The target is the antibiotic biosynthesis monooxygenase from an unclassified Cupriavidus.

Target sequence: MKPIAIIATITADPGAEAAVRDALMTAVPLVRQEPGCERYELLADIVNERSYVMVERWHSESDLEAHTKSPAFTQLASALAGIAKLSISRLTPMA

Starting minibinder: MSKKEKKERKKRIRKQIKNTLAFIEQIKEMLEDPSVPENEKAMLRMMKDALEDVVMDLEMALSQ

Backbone model:
Amino acid sequence: MKPIAIIATITADPGAEAAVRDALMTAVPLVRQEPGCERYELLADIVNERSYVMVERWHSESDLEAHTKSPAFTQLASALAGIAKLSISRLTPMA
Amino acid sequence: MSKKEKKERKKRIRKQIKNTLAFIEQIKEMLEDPSVPENEKAMLRMMKDALEDVVMDLEMALSQ
Repeated sequence: MKPIAIIATITADPGAEAAVRDALMTAVPLVRQEPGCERYELLADIVNERSYVMVERWHSESDLEAHTKSPAFTQLASALAGIAKLSISRLTPMA
Repeated sequence: MSKKEKKERKKRIRKQIKNTLAFIEQIKEMLEDPSVPENEKAMLRMMKDALEDVVMDLEMALSQ
């Protein structure tokens, strides 16, 4: 069983900051209840006020795959469509 | 469920399909971008496949 870390940077289009923040805030408690979610922490970039970071830890590949099909994920994806840009890194935890 | 409730349910499903398809198109554009790192593309492919399955399920629900 190999844990997976995710760093997602979400940058709101100008004027969409509140909508993006609210969508991310709504997702946090829902995703944290999902099987295998070990961390789901929302961070605000202190320099770029339109940029947010989600720090994630998943117990396994299977748990991450199930997350991508979950209602919380699909609702978040739907809310961000067309108003935010994404950068997502898949990483192996080392420490 | 009333006729009004069925109509509103279908309207919500159509909106979700439209938004999900728009997100899938955004992912496809990122997958064609050579500046996007491969580890990001691997995650994007997983997300795209999952969202395509969600759209298919929603389309089946809409036809009922």

All structures and binding outcomes here are computational predictions, and none has been measured by experiment.

## Mutant 1: L44->R/D53->P

Both substitutions fell in the binder's second helix. The starting design, the first reference, could not be placed reliably on the target, so neither L44 nor D53 had assignable contacts. The mutant was inferior by the score and also lacked a dependable placement. Proline tends to disrupt helices, but its effect could not be separated from the arginine's.

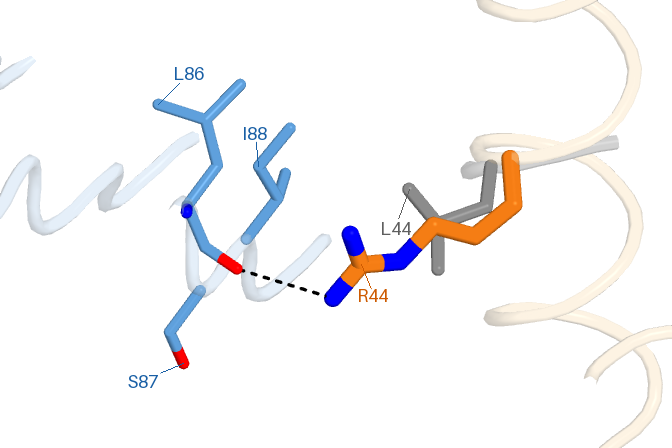
L44->R near target L86, S87 and I88, with the old side chain gray, the new one orange and target residues blue. Throughout, dashed lines are the polar contacts of just the one model drawn; a bond that most other predictions lack is treated as absent in the text.

## Mutant 2: A22->R

Binder A22, in the first helix, likewise had no known partners. With arginine there, computed binding rose sharply, and this mutant became the reference. The complex now had a credible arrangement, with R22 lying against target loop residues A81 and G82. Its long side chain probably reached a surface that alanine could not, helping to settle the binder.

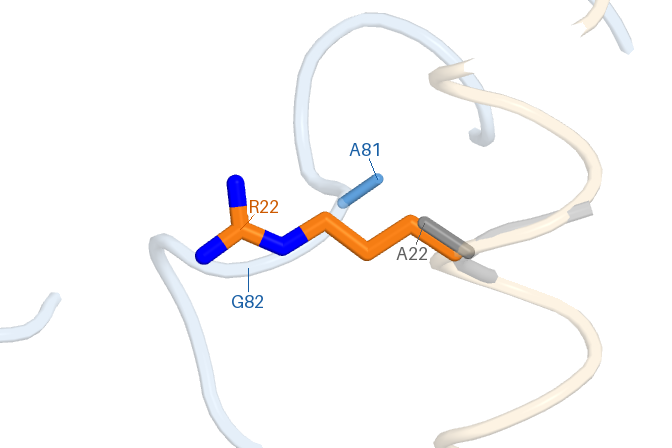
A22->R beside target A81 and G82.

## Mutant 3: Q16->S

In the binder's first helix, Q16 only grazed target T74 and S78. Serine proved far inferior by the score, and the docking became uncertain. So light a contact hardly explained the loss, though serine's shorter reach and weaker helix preference may have contributed.

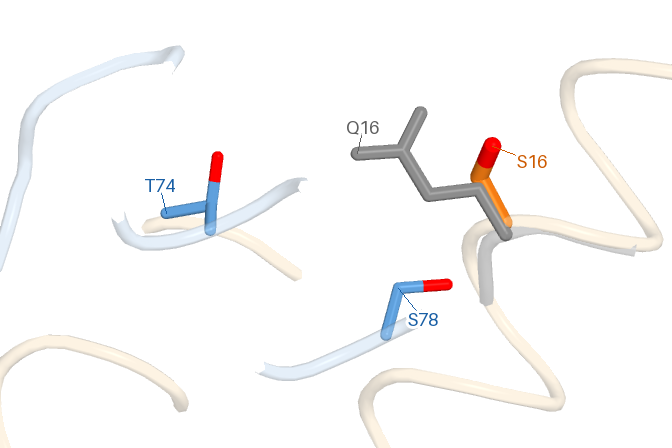
Q16->S, overlaid on the earlier pose, with target T74 and S78.

## Mutant 4: Q26->N

Q26, farther along that helix, hydrogen-bonded to the backbone of target G82 and A84. Computed binding dropped steeply with asparagine, leaving no reliable complex. The amide was retained but sat one methylene closer to the helix, probably too short to make the same bonds.

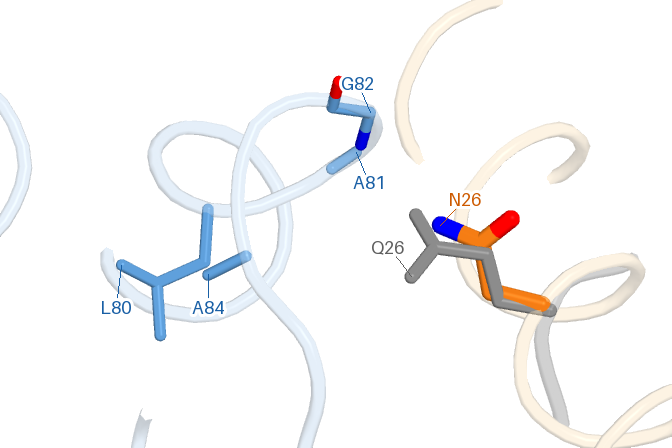
Q26->N with target L80, A81, G82 and A84.

## Mutant 5: Q26->S

Serine was next to replace the binder glutamine that bonded to the target's main chain at G82 and A84. This mutant was also greatly inferior by the score, its position unresolved. A hydroxyl can form hydrogen bonds, but presumably could not span this distance.

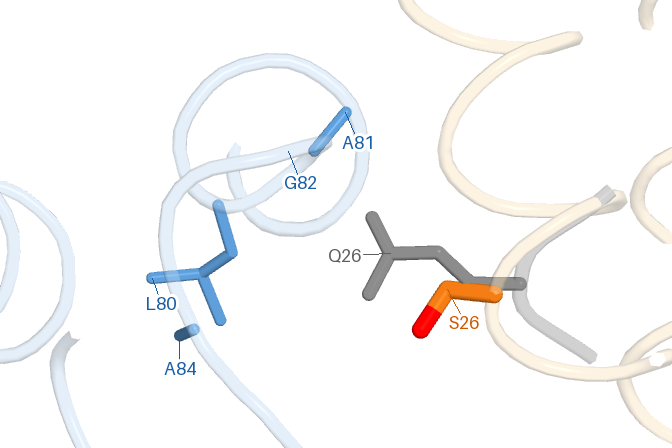
Q26->S facing target L80, A81, G82 and A84.

## Mutant 6: N39->Y/M43->Y

On the binder's second helix, N39 hydrogen-bonded to the backbone of target R90, while M43 rested on target L64 and I88. Computed binding went down a long way, and no trustworthy placement emerged. A lost hydrogen bond, crowding by the rings, or both could have been responsible.

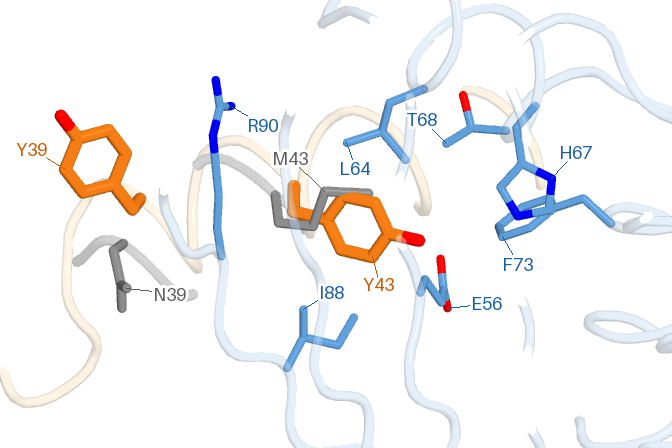
N39->Y/M43->Y among target residues including L64, I88 and R90.

## Mutant 7: Q16->N/Q26->Y

This pair altered binder Q16, which brushed target T74 and S78, and binder Q26, with its bonds to the G82 and A84 backbone. By the score the mutant was much inferior, and it had no settled docking. Losing Q26 fitted the earlier results, although shortening position 16 had also been costly on its own.

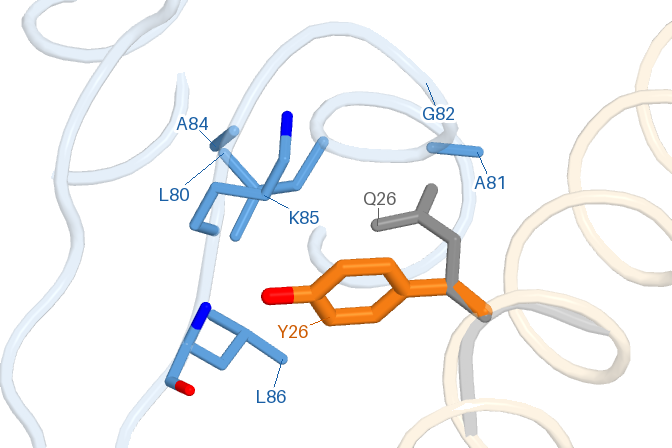
Q26->Y, overlaid on the earlier pose, near target G82, A84 and their neighbors.

## Mutant 8: M47->L

M47, midway along the binder's second helix, nestled against target F73 and I88. Leucine brought a large fall in computed binding, and the placement became doubtful. Both residues are hydrophobic, so shape was the likely issue: a branched leucine may not fit where a slender, flexible methionine did.

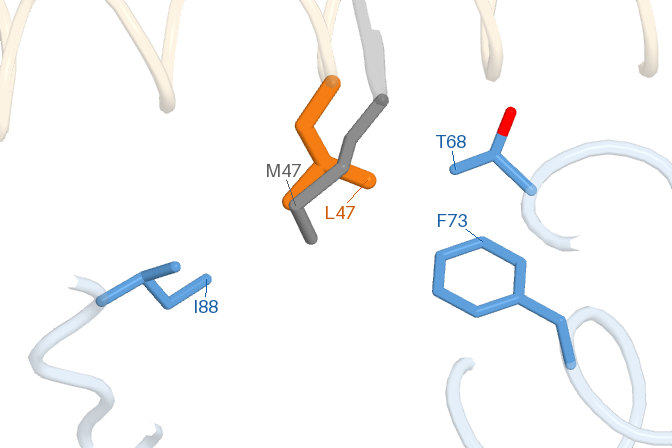
M47->L with target T68, F73 and I88.

## Mutant 9: N19->D/L51->S

N19 in the binder's first helix touched target S78, and L51 in the second covered target F73, T74 and A77. The mutant was far inferior by the score and could not be positioned with confidence. Serine plausibly left a largely hydrophobic patch uncovered, but the new charge at 19 may also have mattered.

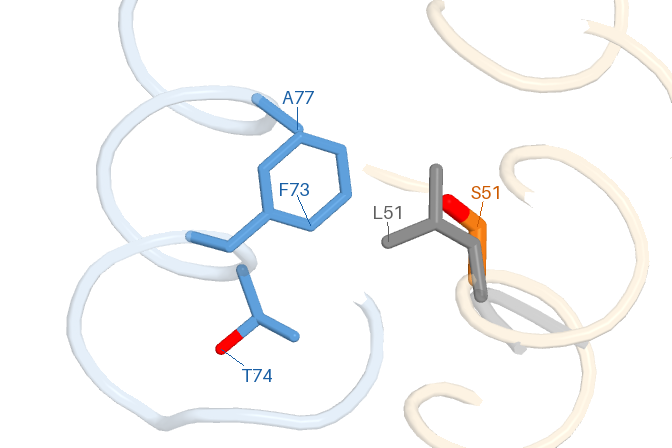
L51->S, overlaid on the earlier pose, with target F73, T74 and A77.

## Mutant 10: E40->V/A50->F

Binder E40 hydrogen-bonded to target S87 and the backbone of I88, and also leaned on I88. Binder A50 sat against target T68 and K69. Computed binding fell heavily, with no dependable complex remaining. Valine could not supply those hydrogen bonds, and phenylalanine may have been too large; either could have sufficed.

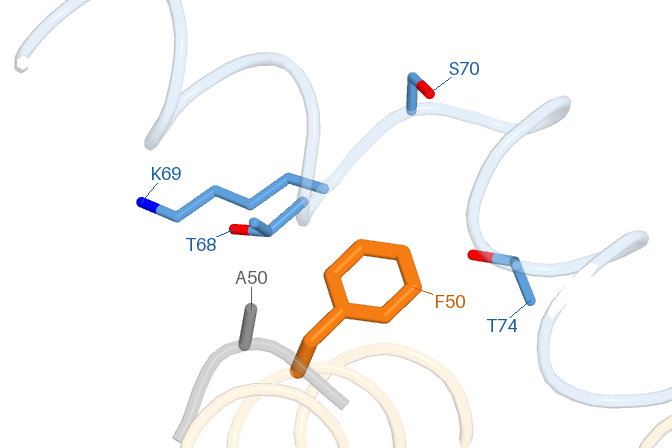
A50->F beside target T68, K69, S70 and T74.

## Mutant 11: F23->V

From the binder's first helix, F23 contacted target A77, A81 and L86. Valine was inferior by a wide margin in the score, and the docking lost definition. Its small side chain probably could not bridge this nonpolar surface between the target's helix and strand.

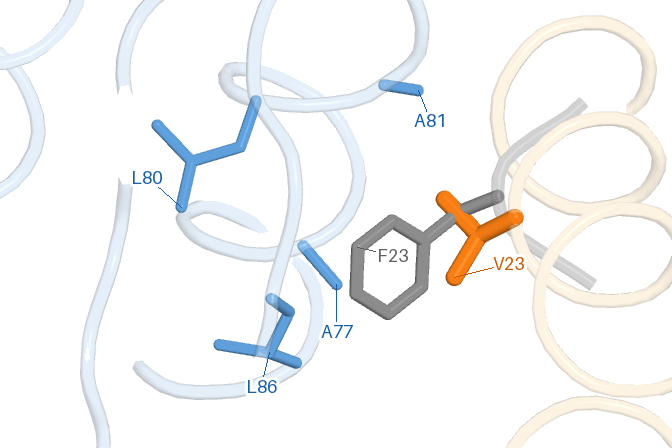
F23->V with target A77, L80, A81 and L86.

## Mutant 12: E40->I

Here binder E40, hydrogen-bonded to target S87 and the I88 backbone, was changed alone. Computed binding went down drastically, and the binder's location became unclear. Despite the neighboring target isoleucine, this spot appeared to need a polar partner for the strand's exposed groups.

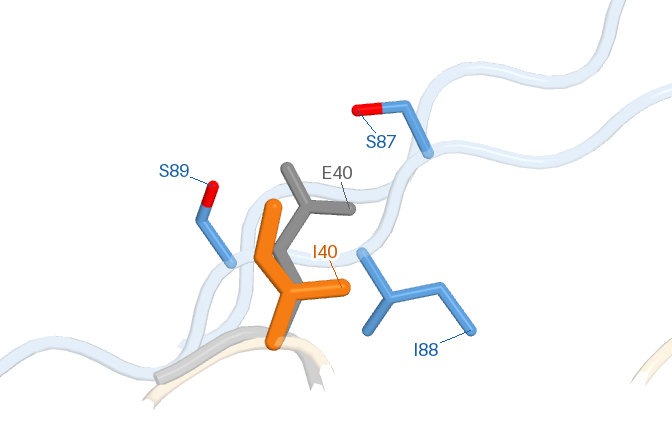
E40->I, overlaid on the earlier pose, along target S87, I88 and S89.

## Mutant 13: A50->G

This substitution removed the methyl group that binder A50 pressed against target T68 and K69. The mutant was superior by the score and became the reference, keeping R22. G50 only skimmed those residues, but binder F23 gained contact with target L80, and binder M46 with target E61. Glycine usually costs helix stability, so the gain suggested that the extra room let the binder seat better.

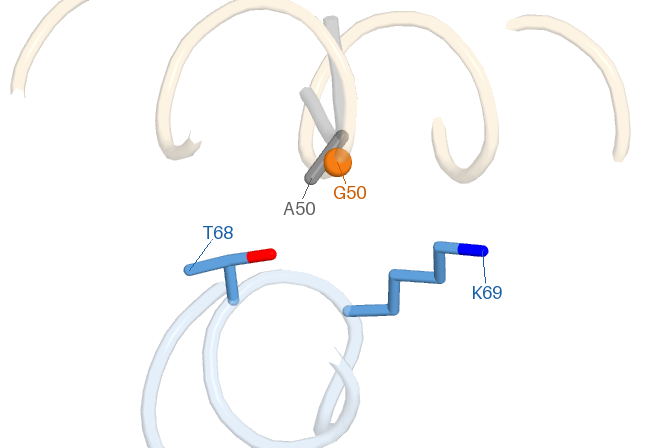
A50->G next to target T68 and K69.

## Mutant 14: Q26->E/E40->D

In the new reference, binder Q26 still bonded to the backbone of target G82 and A84, and binder E40 lay against target S87 and I88. Computed binding went down. E26 kept the G82 bond but lost A84, perhaps because a carboxylate cannot donate hydrogen bonds as an amide does. D40 shifted to target I88 and S89 and bonded to the R90 backbone. Binder M43 also reached R90, while binder F23 lost target L80 and L86. The binder seemed to have slid, though neither substitution could be singled out.

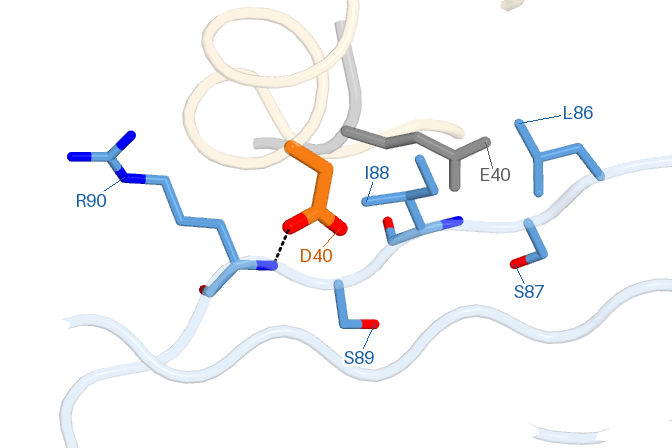
E40->D along the target strand from L86 to R90.

## Mutant 15: G50->Y

Binder G50, in only faint contact with target T68 and K69, was replaced by tyrosine. The result was far inferior by the score, without a reliable docking. Together with glycine's advantage over alanine, this suggested that the helices approached too closely here to admit a ring.

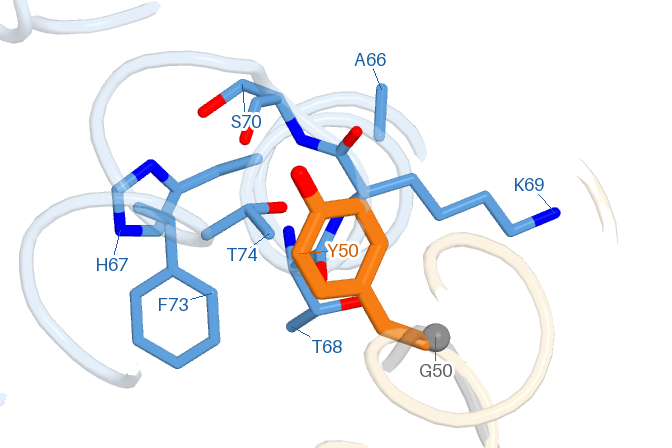
G50->Y, overlaid on the earlier pose, by target T68, K69 and surrounding residues.

## Mutant 16: M43->Y

Binder M43, by now touching target I6, L64 and I88, was changed by itself. Computed binding declined. Y43 retained the same partners, so the contacts did not explain the loss; a rigid ring with a hydroxyl may simply have suited this hydrophobic hollow less well.

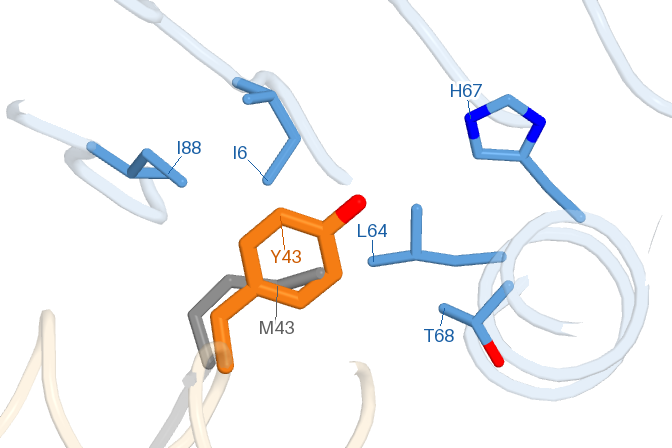
M43->Y amid target I6, L64, H67, T68 and I88.

## Mutant 17: F23->E

In this reference, binder F23 spanned target A77, L80, A81 and L86. Glutamate sent computed binding sharply down and left the placement uncertain. Like valine, it gave up the ring's broad contact, and it probably paid a further price for bringing charge onto a nonpolar patch.

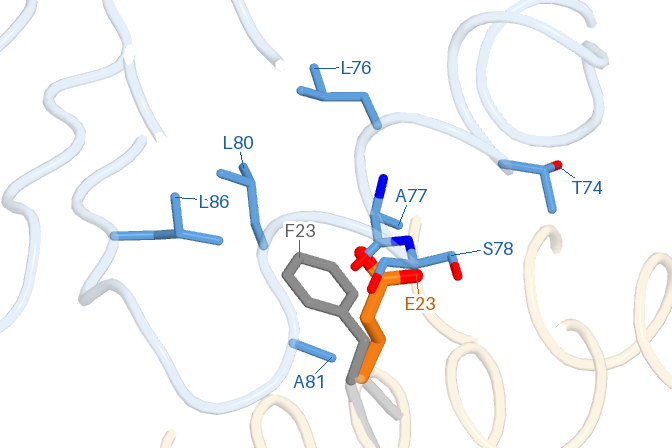
F23->E, overlaid on the earlier pose, with target residues including A77, L80, A81 and L86.

## Mutant 18: Q16->K/V54->A

Binder Q16 lightly touched target T74 and S78, while V54, in the binder's second helix, contacted target K69 and T74. This mutant was superior by the score, and both substitutions passed into the reference. K16 lay against target T74 and Q75, and A54 kept the valine's partners. Binder L51 gained a backbone-to-backbone hydrogen bond with target T68, whereas binder N19 lost a hydrogen bond to target S78. Lysine's reach or a closer approach allowed by alanine could have helped, but neither was tested alone.

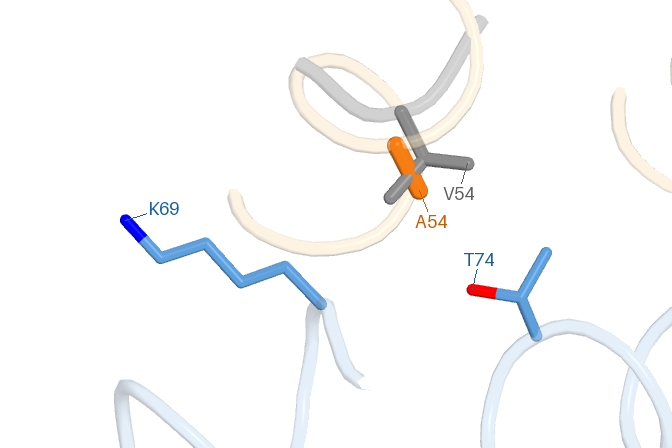
V54->A beside target K69 and T74.

## Mutant 19: D53->Q

D53, in the binder's second helix, rested against target K69. With glutamine, computed binding was essentially unchanged, and the reference stayed as it was. Q53 still touched K69, suggesting that a negative charge added little there.

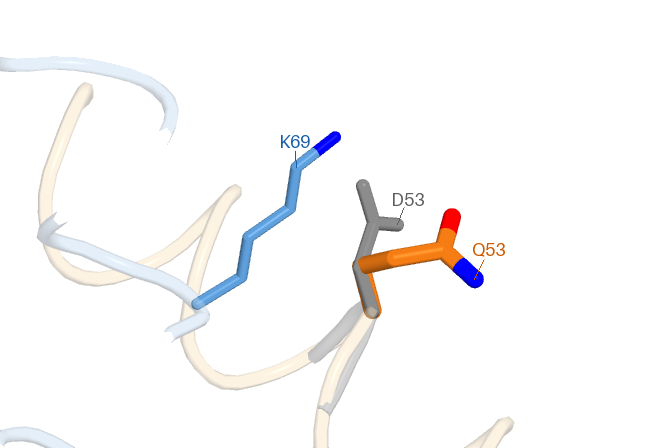
D53->Q with target K69.

## The final design

Mutant 18 was the best overall, carrying Q16->K/A22->R/A50->G/V54->A. It was far superior to the start by the score, and its interface was predicted with confidence.

Final sequence: MSKKEKKERKKRIRKKIKNTLRFIEQIKEMLEDPSVPENEKAMLRMMKDGLEDAVMDLEMALSQ

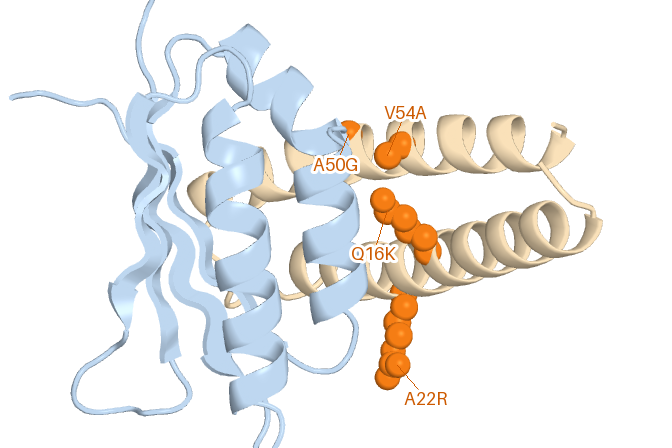
The final complex, with the target pale blue, the binder pale orange and side chains that differ from the start as orange spheres.

## What the predictions favored

On the binder's first helix, the predictions favored arginine at 22 against target A81 and G82, a large hydrophobic ring at 23 over target A77, L80, A81 and L86, and glutamine at 26 to reach the backbone of target G82 and A84. Position 16 appeared to prefer a long side chain near target T74, although lysine was only tested alongside A54.

On the second helix, they favored glutamate at 40 beside target S87 and I88, and flexible methionines at 43 and 47 against the hydrophobic surface of target I6, L64, F73 and I88. Binder L44, M46 and L51 extended that packing, though none was varied alone. Glycine was preferred at 50, facing target T68 and K69, and alanine was accommodated at 54. Position 53 accepted aspartate or glutamine.

The changes to avoid, by these predictions, were bulk at 50, a smaller or charged residue at 23, shorter side chains at 16 or 26, a branched hydrophobe at 40, leucine at 47 and tyrosine at 43.